Tuning a minibinder against 3-hydroxyacyl-ACP dehydratase

The starting design was an 83-residue minibinder that laid its five strands against 3-hydroxyacyl-ACP dehydratase, a fatty acid synthesis enzyme, from Campylobacterota. All structures and outcomes here were predicted computationally, and none was tested in the lab.

Target sequence, possibly one domain of the protein: MIDFPIPHIPPIKFVDSLISSDEKNASVKIKFDQIPTIGMLVEAAAQSSSGIDDGNKEKIQMGFLIALKNIKLLEEPLSKEYILNIHLDHKIENFKSFSFIVLDNDKKVASGSISISLEEV

Starting binder: GISVQIINDKLMVIQFSAKAEIPAEVLKLVKNKKAKKIVKKAKKEAKKLNAFARIYIDYKTQKVELVVIYLPDGRSYSLEIEN

Folding the sequences together gives this model.
Amino acid sequence: MIDFPIPHIPPIKFVDSLISSDEKNASVKIKFDQIPTIGMLVEAAAQSSSGIDDGNKEKIQMGFLIALKNIKLLEEPLSKEYILNIHLDHKIENFKSFSFIVLDNDKKVASGSISISLEEV
Amino acid sequence: GISVQIINDKLMVIQFSAKAEIPAEVLKLVKNKKAKKIVKKAKKEAKKLNAFARIYIDYKTQKVELVVIYLPDGRSYSLEIEN
């Protein structure tokens, strides 16, 4: 089998659209090409954290997930589309901590906390 | 740099920058030969593209769930995974 080259394709992006945001919160429509695994949901949370408007105007933010806590699948994922709500819990220097919940309509599918460092550790 | 986290004995997350070497002790945590090859392939790709990589592995089954490559310009893509 031939490895896929990297042609000019849109970046992989689980974030479909920003529904709402403020300086501590974002609600994000996320979508996948398959029924997502928990790892894909965590990555979507990391991508969604960029939707919180905390006054940071940097064009590109690449960060390490330096902590993952209380990551849970609360229900079996059965959809390819979800709403991800994410909340900025703490911000200090280059370090941000977030809590998130993934919803399939009114059903809670996953939840957890992630911490992101904008500097390489 | 390089980071490895194992969450609830269920999810392993491996992350590394383009310049990082993967220590042998990290590779030993990836017990499945196919998964280990995927990690090494991701490292070669990240180095070639001057990119950052994040890999999610189901810790119990040792199957790779996702490999994301983040390019310096902010674009990202995933490597196709054959399990």

At the centre, binder R54, Y56, L66, V68 and Y70 surrounded E43 on a target helix, with the arginine forming a salt bridge and both tyrosines hydrogen bonding to it. Along a target strand, binder Q5, Q15 and R54 hydrogen bonded to the backbone, F52 rested on target M62 and F64, and binder I7 met target L68 and I71. Elsewhere, binder E65 hydrogen bonded to target T37 and G39, and binder S76 paired with the backbone of target I12. Each trial was compared with the baseline, meaning the best design up to that point.

Trial 1. Y70F left predicted binding essentially unchanged. Removing the hydroxyl ended the hydrogen bond to target E43, and the ring lay against target Q61 instead. That bond appeared dispensable, perhaps because binder R54 and Y56 also served the carboxylate. The starting design remained the baseline.

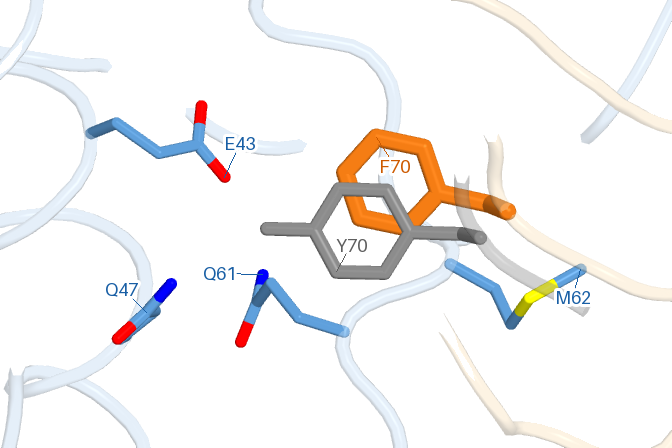
Y70F near target E43, Q47, Q61 and M62, with the old side chain gray, the new one orange and target residues blue. Each close-up shows one of several predicted models, with close polar atoms joined by dashes; the discussion ignores those that don't recur across predictions.

Trial 2. With I7V, predicted affinity increased. Valine touched target L68 and I71 just as isoleucine had, while binder Q5 gained packing against L68. The shorter side chain may have let the strand settle closer. I7V was carried forward.

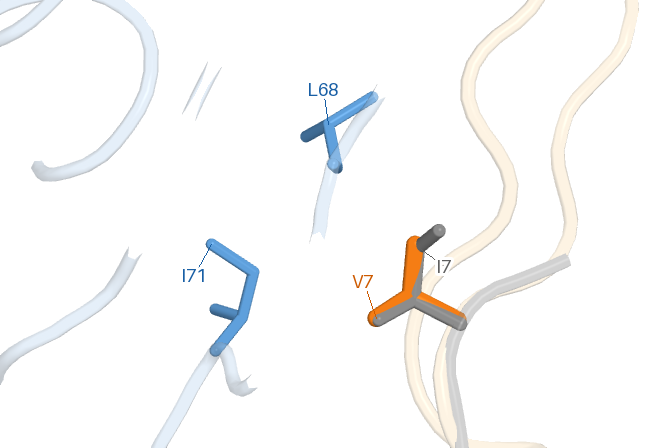
I7V beside target L68 and I71.

Trial 3. S3V, F52W, R54S and V68A together ranked far worse and were discarded. Serine lost everything R54 had supplied: the salt bridge to target E43, the hydrogen bond to the G63 backbone and packing against target L65. Binder A68 also lost touch with E43. Binder V3 met target I66 rather than F64, and W52 covered target M62 and F64. Losing the arginine was the likeliest cause, though no trial isolated it.

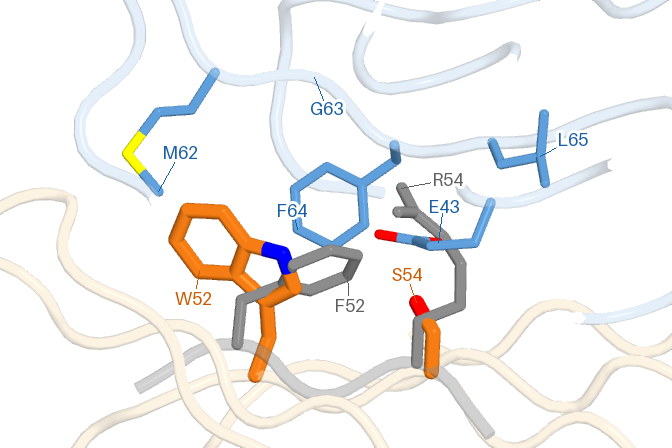
R54S and F52W with target E43 and M62 through L65.

Trial 4. N8D, K10E, L29K and E65L improved the modelled interface, and all four entered the baseline. At binder position 65, leucine gave up glutamate's side-chain hydrogen bonds but lay against target T37 and G39, bonding to T37 through its own backbone. A nonpolar group may suit the surface that glycine leaves open, although the credit could not be assigned to it alone. Binder D8 lost the hydrogen bond to target I71, and neither E10 nor K29 made lasting contact.

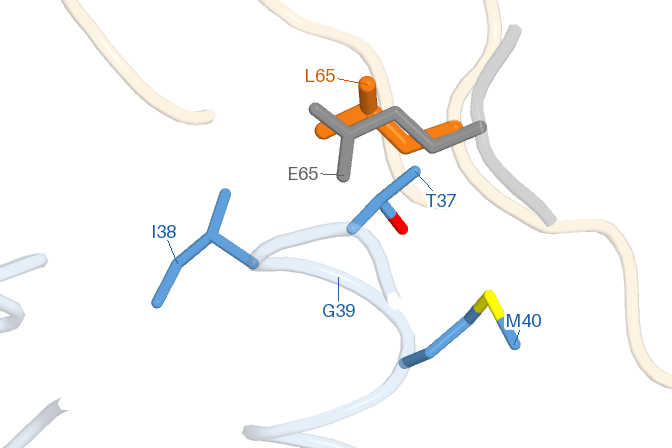
E65L alongside target T37, I38, G39 and M40.

Trial 5. After S17L and Y56N, predicted affinity was much lower, so neither was kept. Binder Y56 had spanned target G39, V42 and E43 and hydrogen bonded to E43. Asparagine reached only G39, where it bonded to the backbone. Binder L17 gained packing on target F64 and E120, but this apparently could not make up for the missing ring.

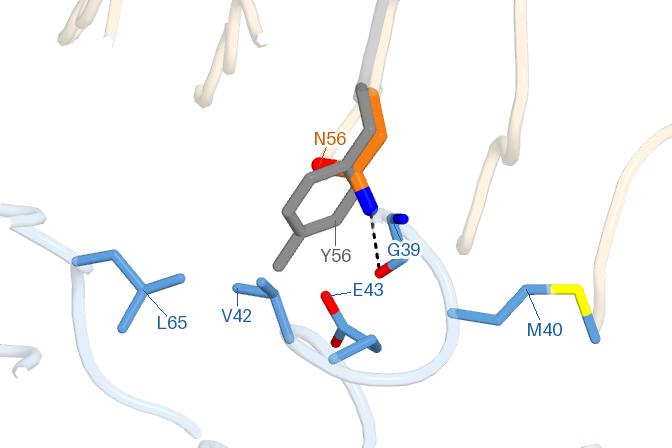
Y56N facing target G39, V42 and E43.

Trial 6. G1Q, Q5V, L65E and Y70K sharply reduced predicted binding, and the baseline stood. Valine could not reproduce the hydrogen bond from binder Q5 to the target L65 backbone. Binder K70 touched target M62 but, despite its positive charge, did not replace tyrosine's bonds to target E43 and Q47. Binder E65 recovered its original contacts, and Q1 only grazed the target. Several losses may have added up.

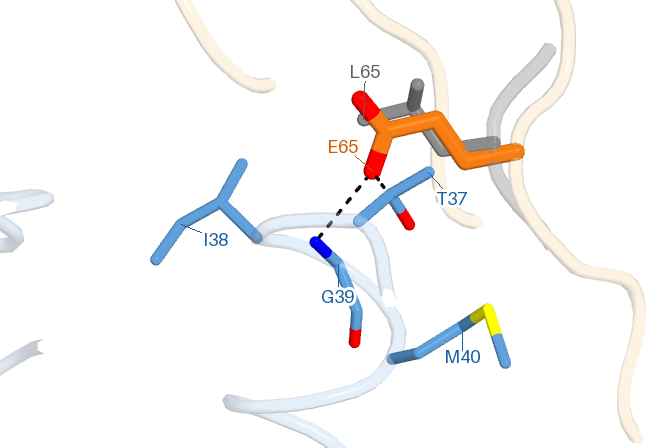
L65E next to target T37 through M40.

Trial 7. The pair V68I and Y70D ranked worse and was dropped. Aspartate lost the tyrosine's contacts with target E43, Q47 and M62, while binder I68 packed against E43 instead of target I12. Binder R54 and S76 also lost hydrogen bonds to the target backbone. A short acid near target E43 was plausibly a poor match in both reach and charge.

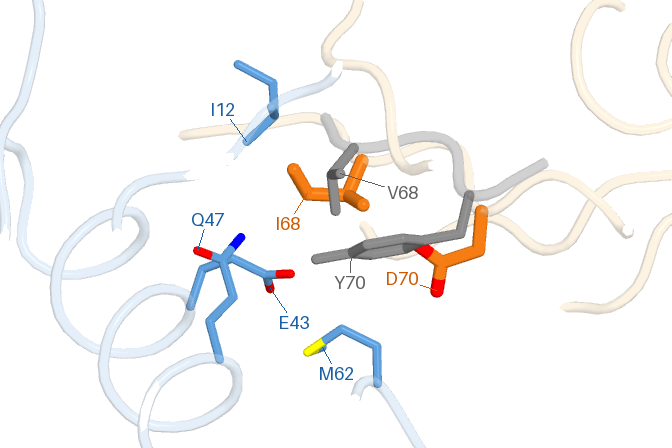
Y70D and V68I among target I12, E43, Q47 and M62.

Trial 8. E45K with Y56P made the modelled interface deteriorate severely, and neither was retained. Binder position 45 had no stable target contact in either form. Proline at 56 touched only target G39, giving up V42 and E43. Since proline also lacks the amide hydrogen used in strand pairing, it may have disturbed the binder's sheet as well.

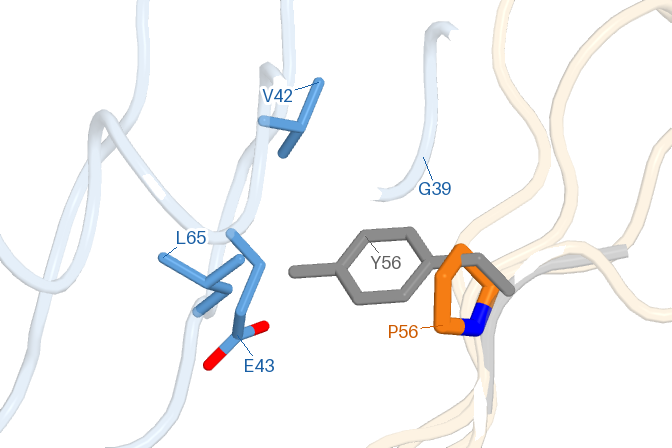
Y56P opposite target G39, V42, E43 and L65.

Trial 9. Q5F, V13M, L65T and Y70F left predicted affinity about level, with no change of baseline. Binder F5 lost steady contact, T65 kept only packing on target T37, and F70 only packing on target M62. However, binder M13 reached target L65 as well as L68, and the pose shifted: binder V7 disengaged, I6 met target A67 and L68, and D8 bonded to the target N70 backbone. Gains and losses seemed to cancel.

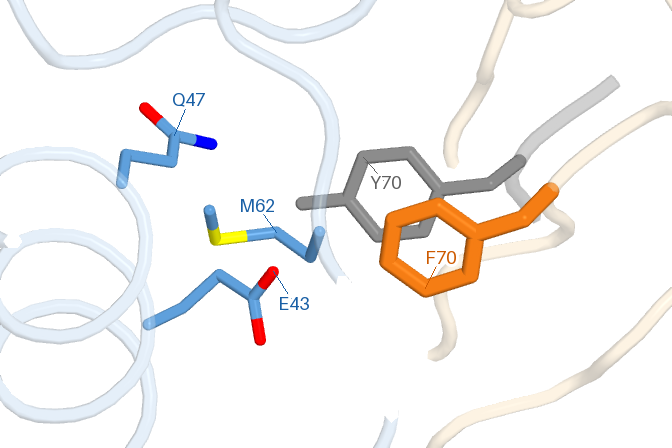
Y70F with target E43, Q47 and M62.

Trial 10. S17D made no appreciable difference to predicted binding and was not adopted. Serine had merely brushed target F64 and E120, and aspartate found no consistent partner, as might be expected for a loop at the rim of the interface.

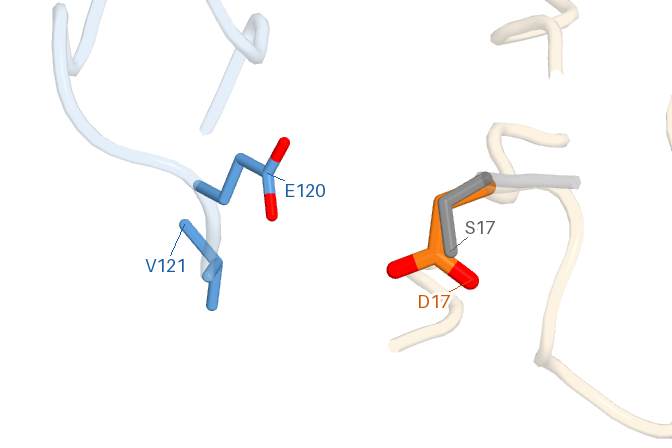
S17D near target E120 and V121.

Trial 11. On its own, Y56E decreased predicted affinity greatly and was rejected. The binder could no longer be placed on the target with confidence, so there were no reliable new contacts to read. Glutamate removed the ring that had covered target G39, V42 and E43, and probably set one negative charge against another. This single mutation supported Y56 as the main loss in trials 5 and 8.

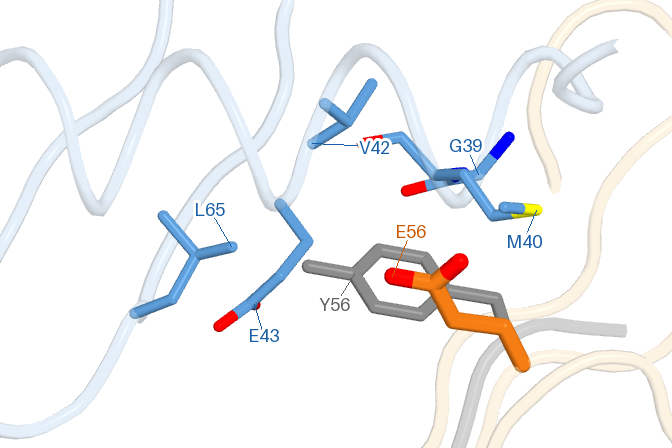
Y56E with target G39, V42, E43 and L65.

Trial 12. Combining G1Q, Q5I, V7L and Y70S reduced predicted binding, leaving the baseline in place. Binder I5 packed along target L65 through L68 but lost glutamine's hydrogen bond, L7 kept valine's partners, and Q1 stayed marginal. Binder S70 lost target E43 and Q47 and scarcely reached M62. As in trials 6 and 7, removal of the ring at 70 was a plausible contributor.

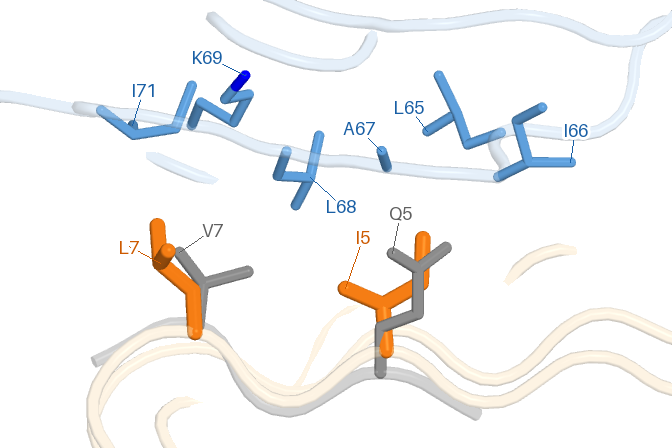
Q5I and V7L along target L65 through K69 and I71.

Trial 13. V7E plus Y59H ranked better and became the baseline. The mutated residues' own contacts did not explain this: binder E7 only skimmed target L68, where valine had packed against L68 and I71, and position 59 made no steady contact before or after. The pose shifted, however, bringing binder I2 and V4 onto target F64 and binder I6 onto target L65. That new hydrophobic packing may have supplied the gain.

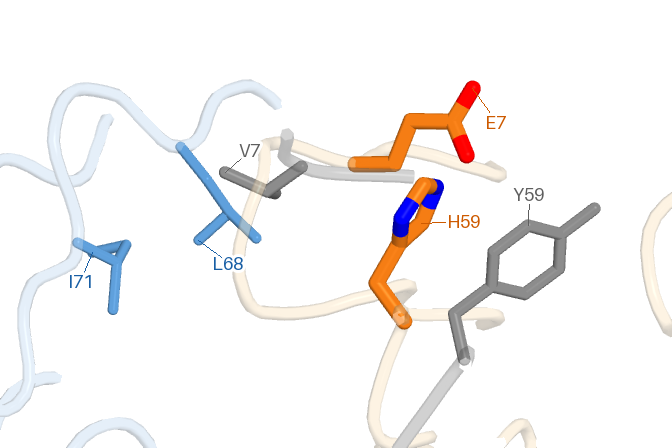
V7E and Y59H, shown with target L68 and I71.

Trial 14. With I6R and R75Y, predicted affinity was lower, and both were set aside. Binder I6 had lain along target L65, I66, A67 and L68, whereas arginine contacted only I66, hydrogen bonding to its backbone. Binder V4 also lost target F64, while Y75 picked up target P11. The nonpolar stretch probably suited isoleucine better than a long, charged side chain.

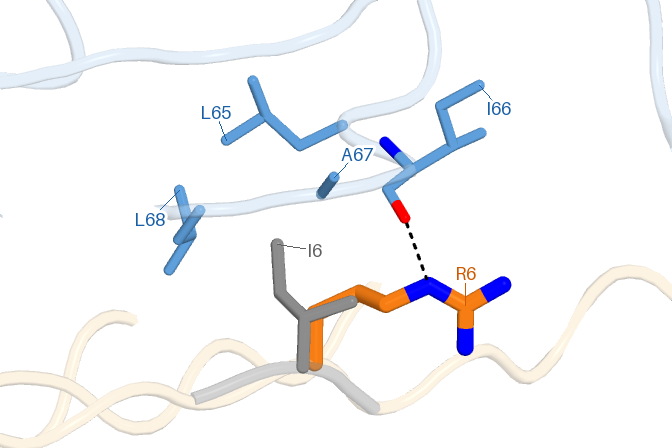
I6R against target L65, I66, A67 and L68.

Trial 15. K48R left predicted binding much the same and was not carried forward. Arginine reached from a binder helix to target F4, where lysine had made no regular contact, but this peripheral addition seemed to count for little.

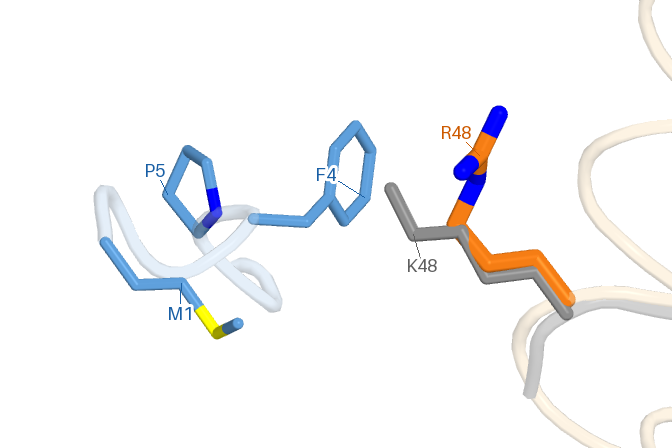
K48R near target M1, F4 and P5.

Trial 16. Q15F and L65T ranked far worse, so the baseline was kept. Phenylalanine still touched target F64 but lost glutamine's packing on target L65 and the hydrogen bond to its backbone. Binder V4 and F52 also came off F64. Binder T65 hydrogen bonded to target T37 and G39. Because L65T had been part of a neutral set in trial 9, Q15F was the stronger suspect, though the backgrounds differed.

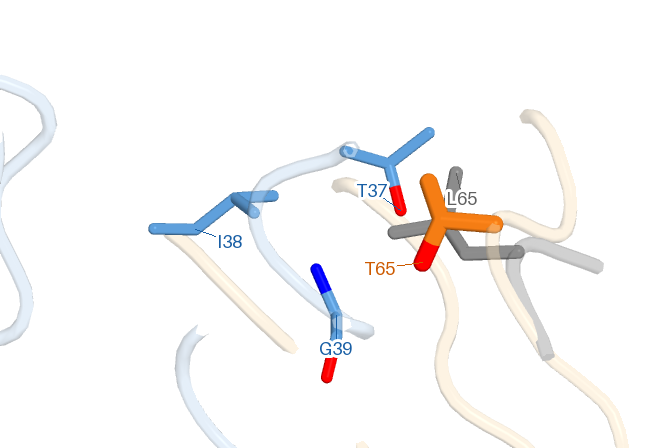
L65T beside target T37, I38 and G39.

The best design overall came from trial 13. It ranked far better than the start, had a confidently predicted interface, and carried I7E (by way of valine), N8D, K10E, L29K, Y59H and E65L.

Final binder: GISVQIEDDELMVIQFSAKAEIPAEVLKKVKNKKAKKIVKKAKKEAKKLNAFARIYIDHKTQKVLLVVIYLPDGRSYSLEIEN

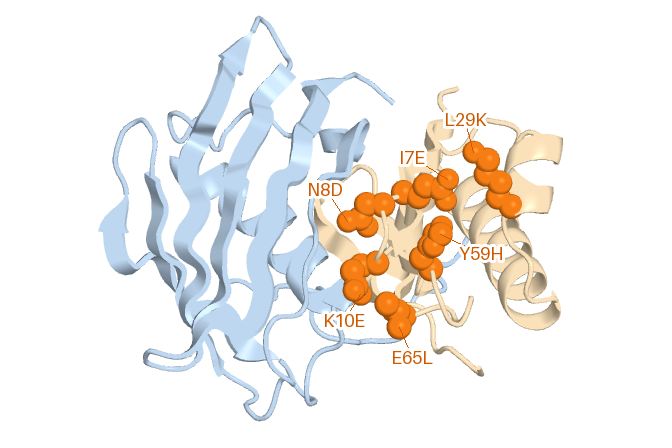
The final complex, with the target pale blue, the binder pale orange and side chains that differ from the start as orange spheres.

What the predictions favored most clearly was tyrosine at binder position 56, with its ring over target G39 and V42 and its hydroxyl on E43. Every design that replaced it ranked far worse. Binder R54 supplied the countercharge to E43, with L66 and V68 packed nearby. At binder position 70, an aromatic ring seemed to matter more than the hydroxyl: phenylalanine was tolerated, while lysine, aspartate and serine appeared only in combinations that ranked worse.

Along the target strand from M62 to L68, the predictions favored nonpolar packing combined with hydrogen bonds to the backbone. In the final pose, binder I2, V4, I6 and F52 provided much of the packing, and Q15 and R54 the bonds. Binder position 7 did not have to stay hydrophobic once the pose shifted. Leucine at binder position 65 fitted over target T37 and G39, although its benefit was never isolated.

The changes to avoid, on these predictions, were acids near target E43 and a short side chain or proline at binder position 56. Less certainly, since they came with other mutations, the same applied to shortening binder R54, putting a charge in place of I6 and exchanging Q15 for a ring unable to make its hydrogen bond.